The target is spermidine N(1)-acetyltransferase from Actinomycetes.

Target sequence: MSQYSVTLDKIAFDDWQDVHSWAGLAEACRFQPWGPNTEDQTRHFVKAAVAAWSDEPRRRFAHVARCGGAVVGMGELHVRSHTRRQGEISYLVHPRVWGRGIGTEVGRLLLSLGFDQLGLHRIHATCDPRNRGSSRVLAKLGMTYEGHHRHTAWIRDGWRDSLVFGILEEEWRAGTRNGVDAVGPSPDGGPGGPSTAVAFVDEAARRKGEG

Starting minibinder sequence: GKLSLKEKYRRVMEKIAKKYGIDPGYFPEEFYDRLAELDPEEAKELAFAEFGSYFAKSDFDEFLKKVEEEEQ

Co-folded model of the target and the binder:
């Protein structure tokens, strides 16, 4: 099947209604410390994401993901250390379009932003061990499984673990040497600060990789 | 009773988190114990670092003042 054309656009406040179309759904937040959100909570989230583009130094690069003109999710890159050139990606795809490779394409665009435009050395992502869809996406992005961290978050009724995946700039270059360069979202530059946020990853529950 | 520093930090963090739909139980008690052990500016930095991906930087404007103002 042909790959859908996916773009990442800088998030704007007027995107909040599209963001709410998944942020208000319990299935979208199953592995998240937030949600399902009220509209007010979604507006606050989008306002914060928009405001971060004006931070100096900039540490959070938040985008909506579009497919065929429609907003179908979000993708974010966080610069965790400018001096060590470290970043983290996260994304979430609307449940109605899971299983179509959109999360993988969003992830690829974020890696291109981080390595090709921002000059990062290493990018990581985390996911819940039970989120098989997200771990599969991270592997398809060429990220290396680096470990299983226990009890990294308390969510509603219990401790949760995190799987950690990482990729280095030389691995990214080796993987793109023979292909077409991706044009990622346009950065305006700037360093960022630390974050302990749990990665926003889609849930591809329609298909179990092992099942 | 009188609110401890730990409880003041908890109330301020919970008010910020509520704006974004974040479960008030997301942070374990040890996080608030740690905030209460740090000097105030270090506590502010840790609190923002834990939630930097969710919150606007401006949510932490006057953070320490808001903590001092929590009612006992």
């Amino acid at each position: 099947m042909s790959q859908y054309s996916v773009t990442l656009d800088k998030i704007a406040f007027d995107d909040w209604q599209d963001v709410h179309s998944w942020a208000g759904l319990a299935e979208a937040c199953r592995f998240q410390p937030w949600g399902p959100n009220t509209e007010d909570q979604t507006r606050h989230f989008v306002k914060a994401a928009v405001a971060a583009w004006s931070d100096e130094p900039r540490r959070r690069f938040a985008h909506v993901a579009r497919c065929g003109g429609a907003v179908v999710g979000m993708g974010e890159l966080h610069v965790r250390s400018h001096t060590r050139r470290q970043g983290e990606i996260s994304y979430l795809v609307h449940p109605r379009v899971w299983g179509r490779g959109i999360g993988t394409e969003v992830g690829r665009l974020l890696l291109s932003l981080g390595f090709d435009q921002l000059g990062l050395h290493r990018i990581h992502a985390t996911c819940d061990p039970r989120n098989r869809g997200s771990s599969r996406v991270l592997a398809k992005l060429g990220m290396t499984y680096e470990g299983h961290h226990r009890h990294t978050a308390w969510i509603r009724d219990g401790w949760r673990d995190s799987l950690v995946f990482g990729i280095l700039e030389e691995e990214w270059r080796a993987g793109t040497r023979n292909g077409v360069d991706a044009v990622g979202p346009s950065p305006d530059g700037g360093p960022g600060g630390p974050s302990t946020a749990v990665a926003f990853v889609d849930e591809a529950a329609r298909r179990k990789g092992e099942g | 009773g009188k609110l401890s520093l730990k409880e003041k930090y908890r109330r301020v963090m919970e008010k910020i988190a509520k704006k974004y739909g974040i479960d008030p139980g997301y942070f374990p008690e040890e996080f608030y114990d740690r905030l209460a052990e740090l000097d105030p500016e270090e506590a502010k930095e840790l609190a923002f670092a834990e939630f930097g991906s969710y919150f606007a930087k401006s949510d932490f404007d006057e953070f320490l003042k808001k903590v001092e103002e929590e009612e006992q």

Every structure and every change in binding described here is a computed prediction, not a measurement.

## Design 1: Y20->A + I22->V

In the starting binder, Y20 in helix 1 lies against target H44, F45 and A48, and loop residue I22 rests on target W34. If both mutations are made, binding is predicted to be far poorer. No reliable binding arrangement emerges, perhaps because the smaller side chains bury too little surface. The starting binder remains the best design so far.

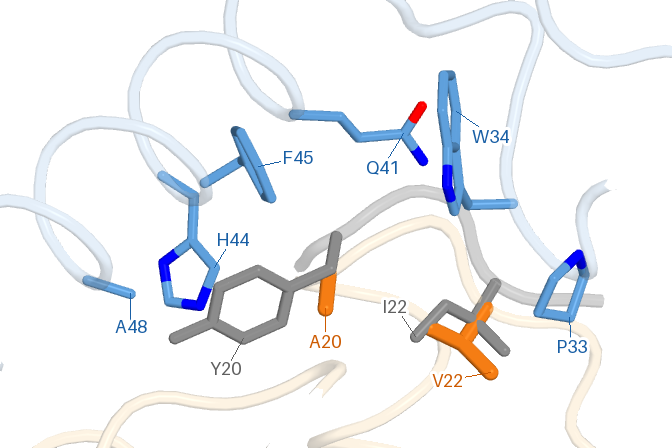
Y20->A + I22->V near target W34, H44, F45 and A48, with old side chains gray, new ones orange and target residues blue. Only one of the repeated predictions is pictured each time, with dashes for its possible hydrogen bonds; the discussion ignores those that don't recur across predictions.

## Design 2: I22->V + S53->R

Binder I22 touches target W34, while S53 in helix 3 hydrogen-bonds to target H78 and R80 and, through its backbone, to R60. With both mutations present, the binder's hold is expected to tighten greatly, and both are carried forward.

R53 keeps the backbone bond, lies against H78 and forms a salt bridge with target E88. V22 only grazes target P33 and W34, and the backbone of binder Y20 gains a bond to target N37. The new charge pair is the likeliest benefit, though the mutations are not separated. Since V22 is tolerated here, the previous loss probably came from removing Y20.

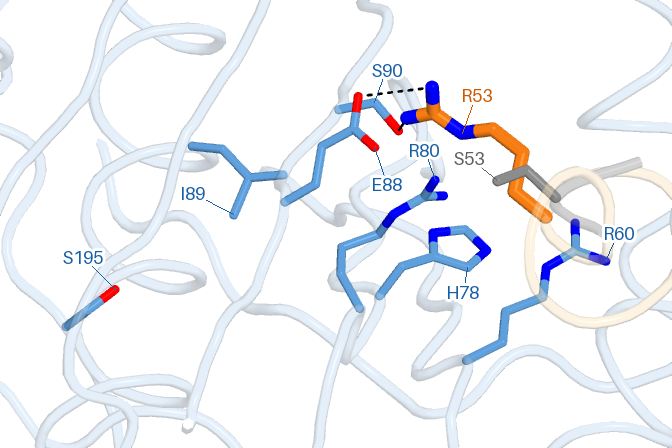
S53->R among target R60, H78, R80 and E88.

## Design 3: F48->Y

F48, in binder helix 3, only brushes target loop residues D55 and R59. Predicted binding under F48->Y is improved, making this the best design so far. Y48 sits against D55 and hydrogen-bonds to it, while the binder shifts and loses the bond to target N37. The added hydroxyl probably gives a loosely placed ring a definite polar partner.

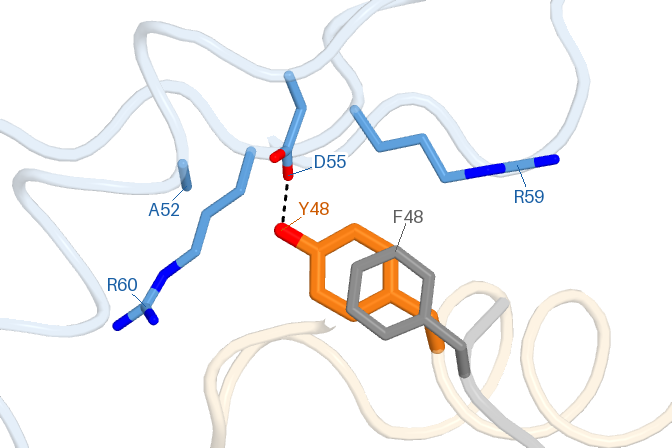
F48->Y beside target D55 and R59.

## Design 4: K19->R + A49->D

Binder K19 in helix 1 leans on target H44, and A49 in helix 3 on target R59. Carrying both mutations, the binder is predicted to bind more strongly than the best design so far, and takes its place.

R19 stays on H44, and the D49 backbone bonds to target R80. Binder E45 gains a salt bridge with R59, although binder K57 now brings a positive charge near that arginine. An acid may suit this arginine-rich patch, but either mutation could be responsible.

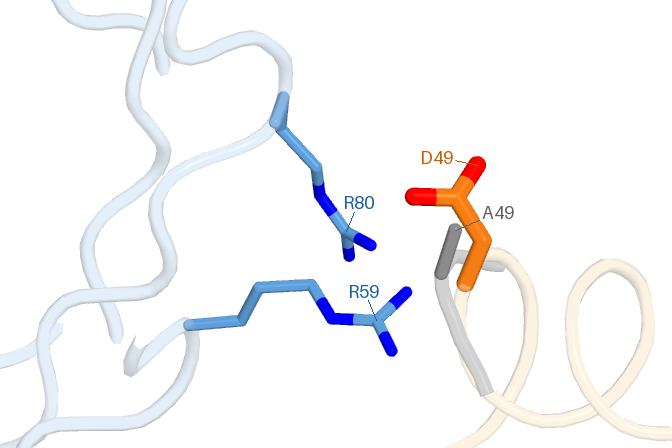
A49->D near target R59 and R80.

## Design 5: Y26->W + K57->R

Binder loop residue Y26 nestles against target P33, A153 and I155, and K57 in helix 4 sits near target R59. Compared with the best design so far, the double mutant shows a loss of predicted affinity.

W26 adds contact with target F200 and a backbone bond to W154. R57 pairs with target D55 but remains near R59. Binder Y54, however, leaves target W34, so the additions may come at the cost of more useful packing.

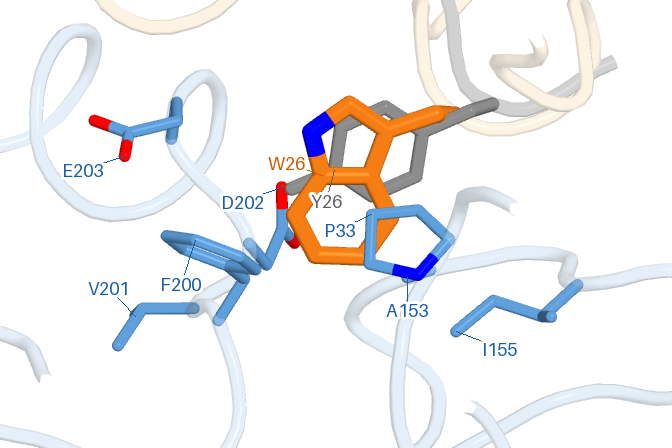
Y26->W among target P33, A153, I155 and F200.

## Design 6: D49->Q + K57->Q

Binder D49 bonds through its backbone to target R80, and K57 lies close to the like-charged target R59. The predicted effect of neutralizing both is that binding gets much weaker. Q49 keeps the backbone bond and Q57 touches target D55, so the contacts do not explain the drop. Losing a negative charge near the target's arginines is one possibility.

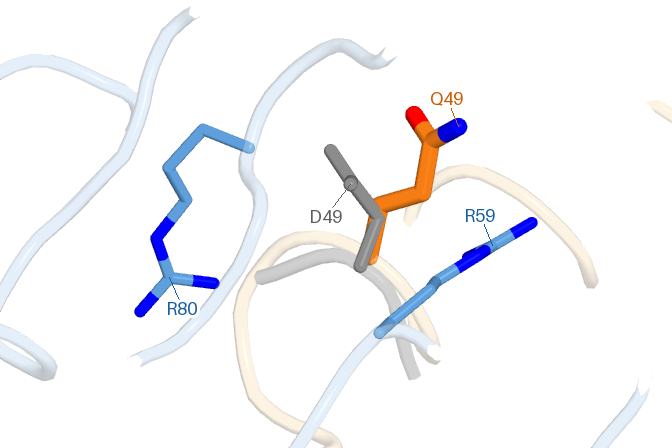
D49->Q beside target R59 and R80.

## Design 7: R53->E + F55->V

Binder R53 pairs with target E88, rests on H78 and lies near R80, while loop residue F55 skims target A48 and R60. If both are mutated, modelled binding is poorer.

E53 forms salt bridges with target R59, R80 and R207, but the binder moves. Its D23 loses bonds to target P33 and R156, and its Y26 leaves P33. The new charge pairs apparently fail to repay the loss of E88 and these loop contacts.

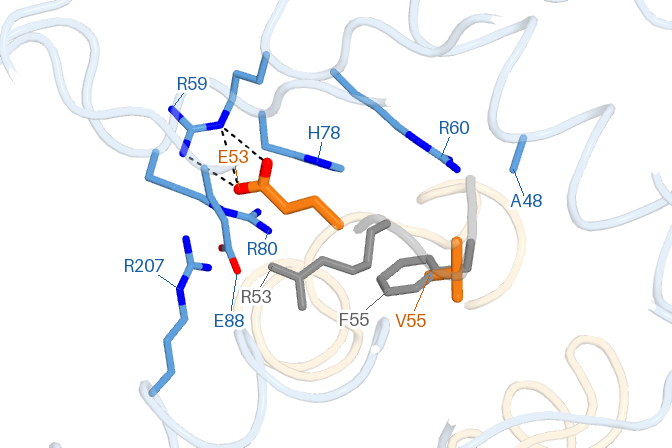
R53->E + F55->V with target A48, R59, R80, E88 and R207.

## Design 8: R53->V

Binder R53 reaches target E88 at the price of sitting near the positive target R80. With valine in its place, the binder's hold is expected to loosen. V53 retains the backbone bond to target R60 and touches H78 and T196, but cannot form a salt bridge. This single mutation suggests that attraction to E88 outweighs repulsion from R80.

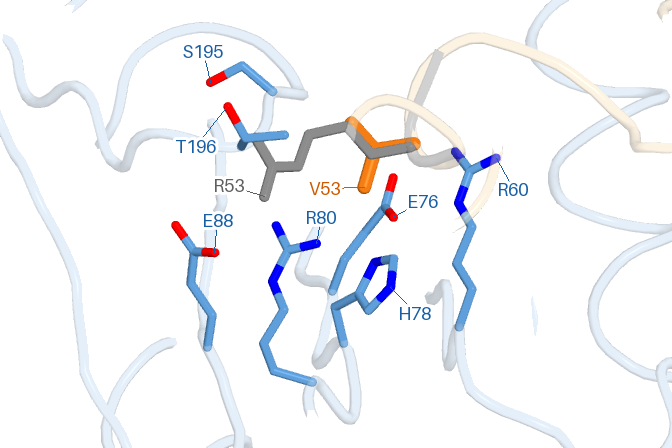
R53->V among target H78, R80, E88 and T196.

## Design 9: Y26->M + R53->D

Binder Y26 covers target P33, A153 and I155, and R53 pairs with target E88. Under these two mutations, predicted binding is severely impaired.

M26 touches only P33. D53 pairs with target R80 but places its negative charge near E88. The binder shifts, breaking the links from its E45 and D49 to target R59 and R80. Reduced packing and charge repulsion probably both contribute.

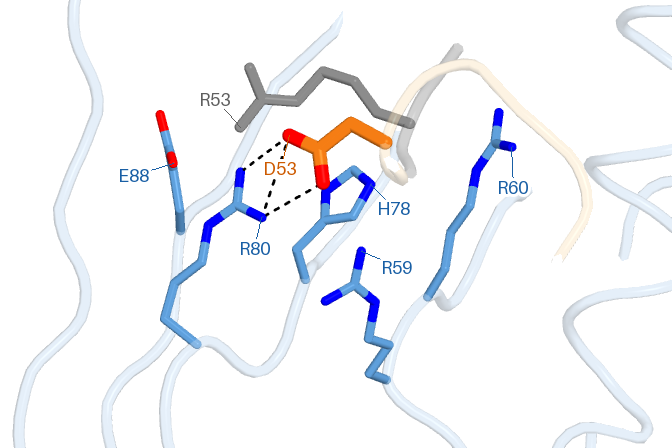
R53->D near target H78, R80 and E88.

## Design 10: Y48->F

In the best design so far, binder Y48 hydrogen-bonds to target D55 and lies along R59. Carrying phenylalanine again, the binder is predicted to bind more weakly. F48 scarcely reaches D55, and binder R53 loses its packing against target H78. Only a hydroxyl has been removed, which supports the hydrogen bond as the source of tyrosine's advantage.

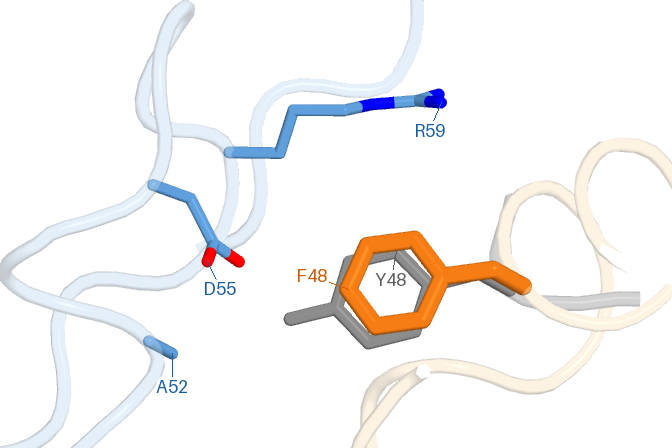
Y48->F beside target A52, D55 and R59.

## Design 11: V22->F + G25->I

In the binder loop, V22 lightly touches target P33 and W34, and G25 grazes target W154. Against the best design so far, this pair shows a loss of computed affinity.

Both larger residues settle onto those same neighbors, but binder D23 loses its bonds to target P33 and R156, and binder D49 its bond to target R80. The extra bulk may hold the loop out of hydrogen-bonding position.

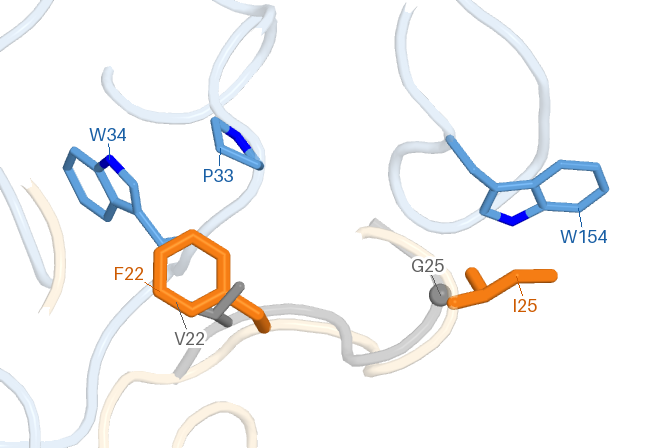
V22->F + G25->I with target P33, W34 and W154.

## Design 12: D23->I

Binder loop residue D23 bonds backbone to backbone with target P33, and its side chain bonds to the backbone of target R156. The expected effect of D23->I is much weaker binding.

I23 keeps the P33 bond and contacts target P33, I155 and R156, but the binder shifts and its Y26 leaves target A153. Aspartate probably positions the loop through a directional bond that a hydrocarbon side chain cannot replace.

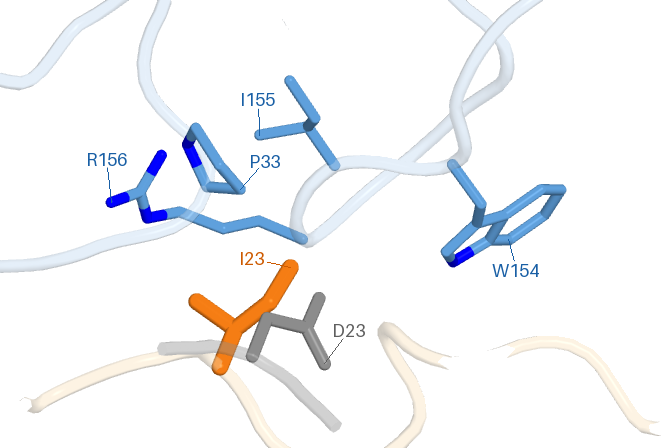
D23->I among target P33, I155 and R156.

## Design 13: Y48->H + A56->W

Binder Y48 engages target D55 and R59, while loop residue A56 sits against target A48. If both mutations are made, binding is predicted to be far poorer.

H48 hardly contacts D55, and the salt bridge from binder E45 to R59 disappears. W56 spreads over target A48 and A51. Histidine may be too short to replace tyrosine, and tryptophan may fit awkwardly against the target helix.

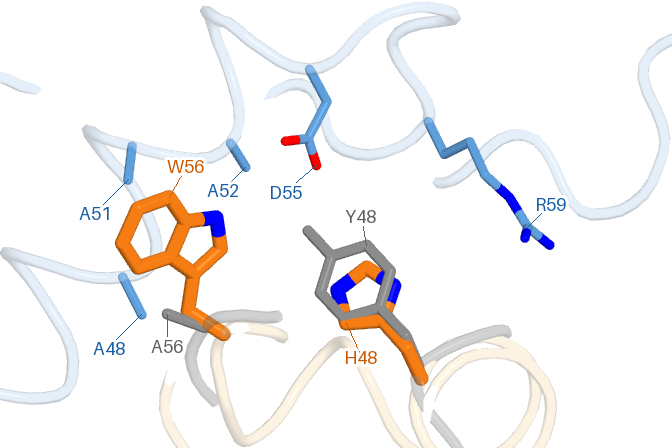
Y48->H + A56->W near target A48, A51, D55 and R59.

## Design 14: Y20->N + K57->D

Binder Y20 lies across target H44, F45 and A48, and K57 neighbors target R59. With both mutations present, the modelled hold loosens sharply. The binder cannot be placed with confidence, so no new contacts can be described. Loss of the aromatic ring is a plausible cause, as in design 1, but D57 may also contribute.

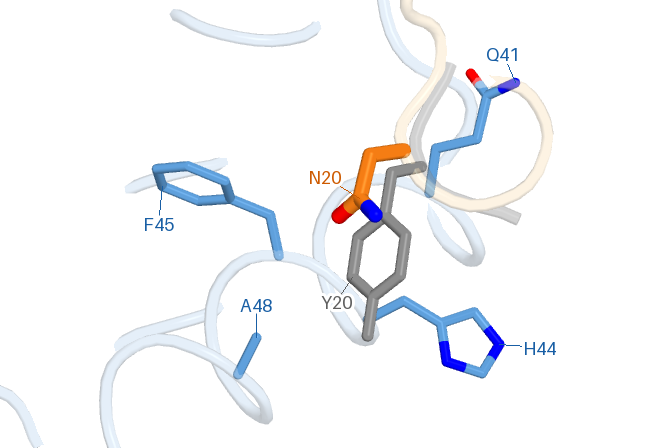
Y20->N beside target H44, F45 and A48.

## Design 15: E45->Y + A56->L

E45, in binder helix 3, forms a salt bridge with target R59, and binder A56 touches target A48. Computed binding under this pair is impaired.

Y45 finds no lasting partner, and L56 still reaches only A48. Binder Y48, D49 and Y54 lose contacts with target R59, R80 and W34, respectively. The design seems to give up a charge pair without gaining useful packing.

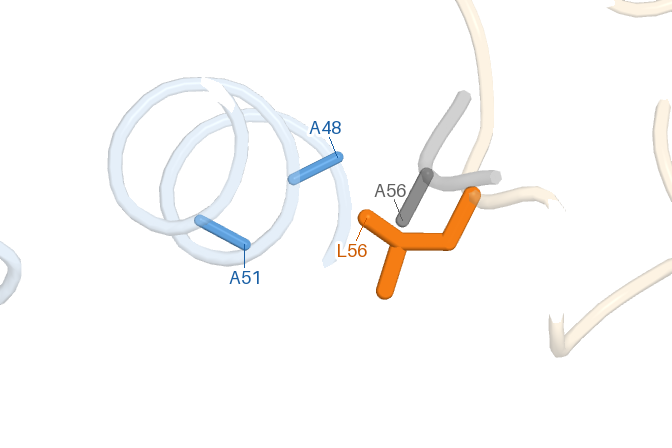
A56->L near target A48 and A51.

## Design 16: G52->Q

G52, in binder helix 3, makes only glancing contact with target R60. Carrying glutamine there, the binder is expected to bind far more weakly than the best design so far.

Q52 makes no stable contact, and the binder shifts. Its D23, Y48 and R53 lose links to target R156, R59 and R60, respectively. Glycine probably lets the helix approach closely because it has no side chain to accommodate.

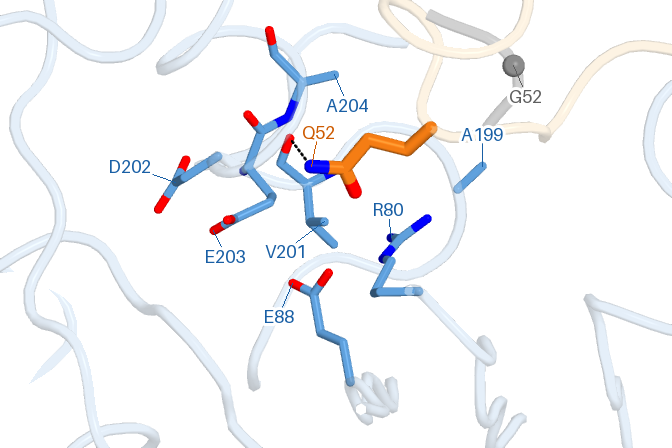
G52->Q near target R80, E88 and V201, with the old binder superimposed on the new pose.

## Design 17: Y48->S + Y54->F

In binder helix 3, Y48 contacts target D55 and R59, and Y54 rests on target P33 and W34. Relative to the best design so far, the double mutant shows a large loss of predicted affinity.

S48 has no steady partner, and F54 lies against target F45 instead. Binder D23 and E45 also lose their links to target R156 and R59. Both tyrosines may help seat the helix, though their shares cannot be separated.

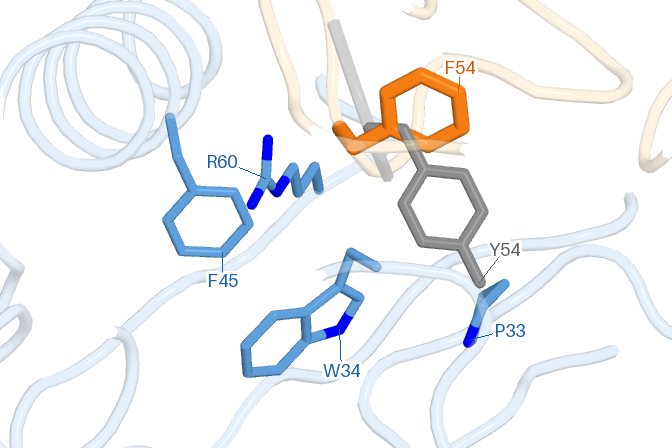
Y54->F among target P33, W34 and F45.

## Design 18: Y20->W

Binder Y20 fits against the helical target surface formed by H44, F45 and A48. The predicted effect of Y20->W is that binding gets much weaker. No dependable pose remains to explain why. Since designs with smaller residues here also fare badly, the site probably suits tyrosine's particular size and shape, and perhaps its hydroxyl.

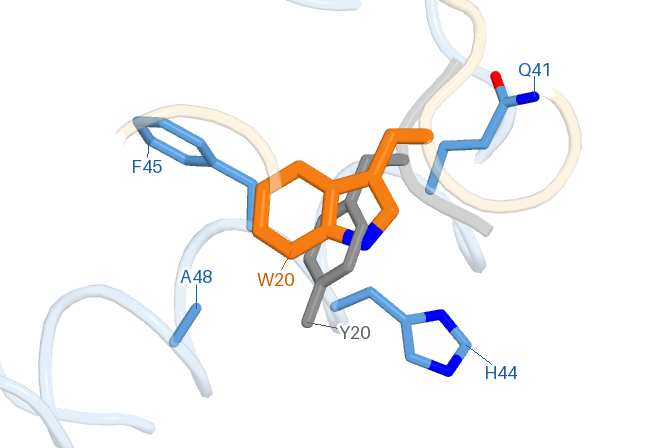
Y20->W beside target Q41, H44, F45 and A48.

## The best design and what the target wants

Design 4 is the best overall. It carries K19->R + I22->V + F48->Y + A49->D + S53->R and is predicted to bind far better than the starting binder, with a confidently modelled interface.

Final sequence: GKLSLKEKYRRVMEKIAKRYGVDPGYFPEEFYDRLAELDPEEAKELAYDEFGRYFAKSDFDEFLKKVEEEEQ

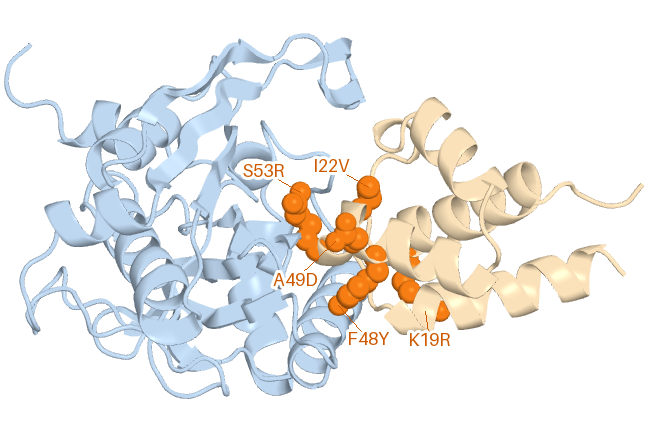
The whole final complex, with the target pale blue, the binder pale orange and side chains that differ from the start as orange spheres.

In binder helix 1 and the following loop, the predictions favor tyrosine at 20 against target H44, F45 and A48, aspartate at 23 for the backbone of target R156, and probably tyrosine at 26 over target P33, A153 and I155. Backbone bonds from binder G21 and D23 to target G35 and P33 complete this patch.

In helix 3, they favor tyrosine at 48 to hydrogen-bond with target D55, glycine at 52, and arginine at 53 to pair with target E88. Support for acids at binder positions 45 and 49, tyrosine at 54 and a small residue at 56 comes only from paired mutations.

The predictions argue against acids at binder position 53, shorter residues at 48, and added bulk at 20, at 52, or at 22 and 25 together. On this surface, extra contacts seldom appear to compensate for displacing well-placed hydrogen bonds and charge pairs.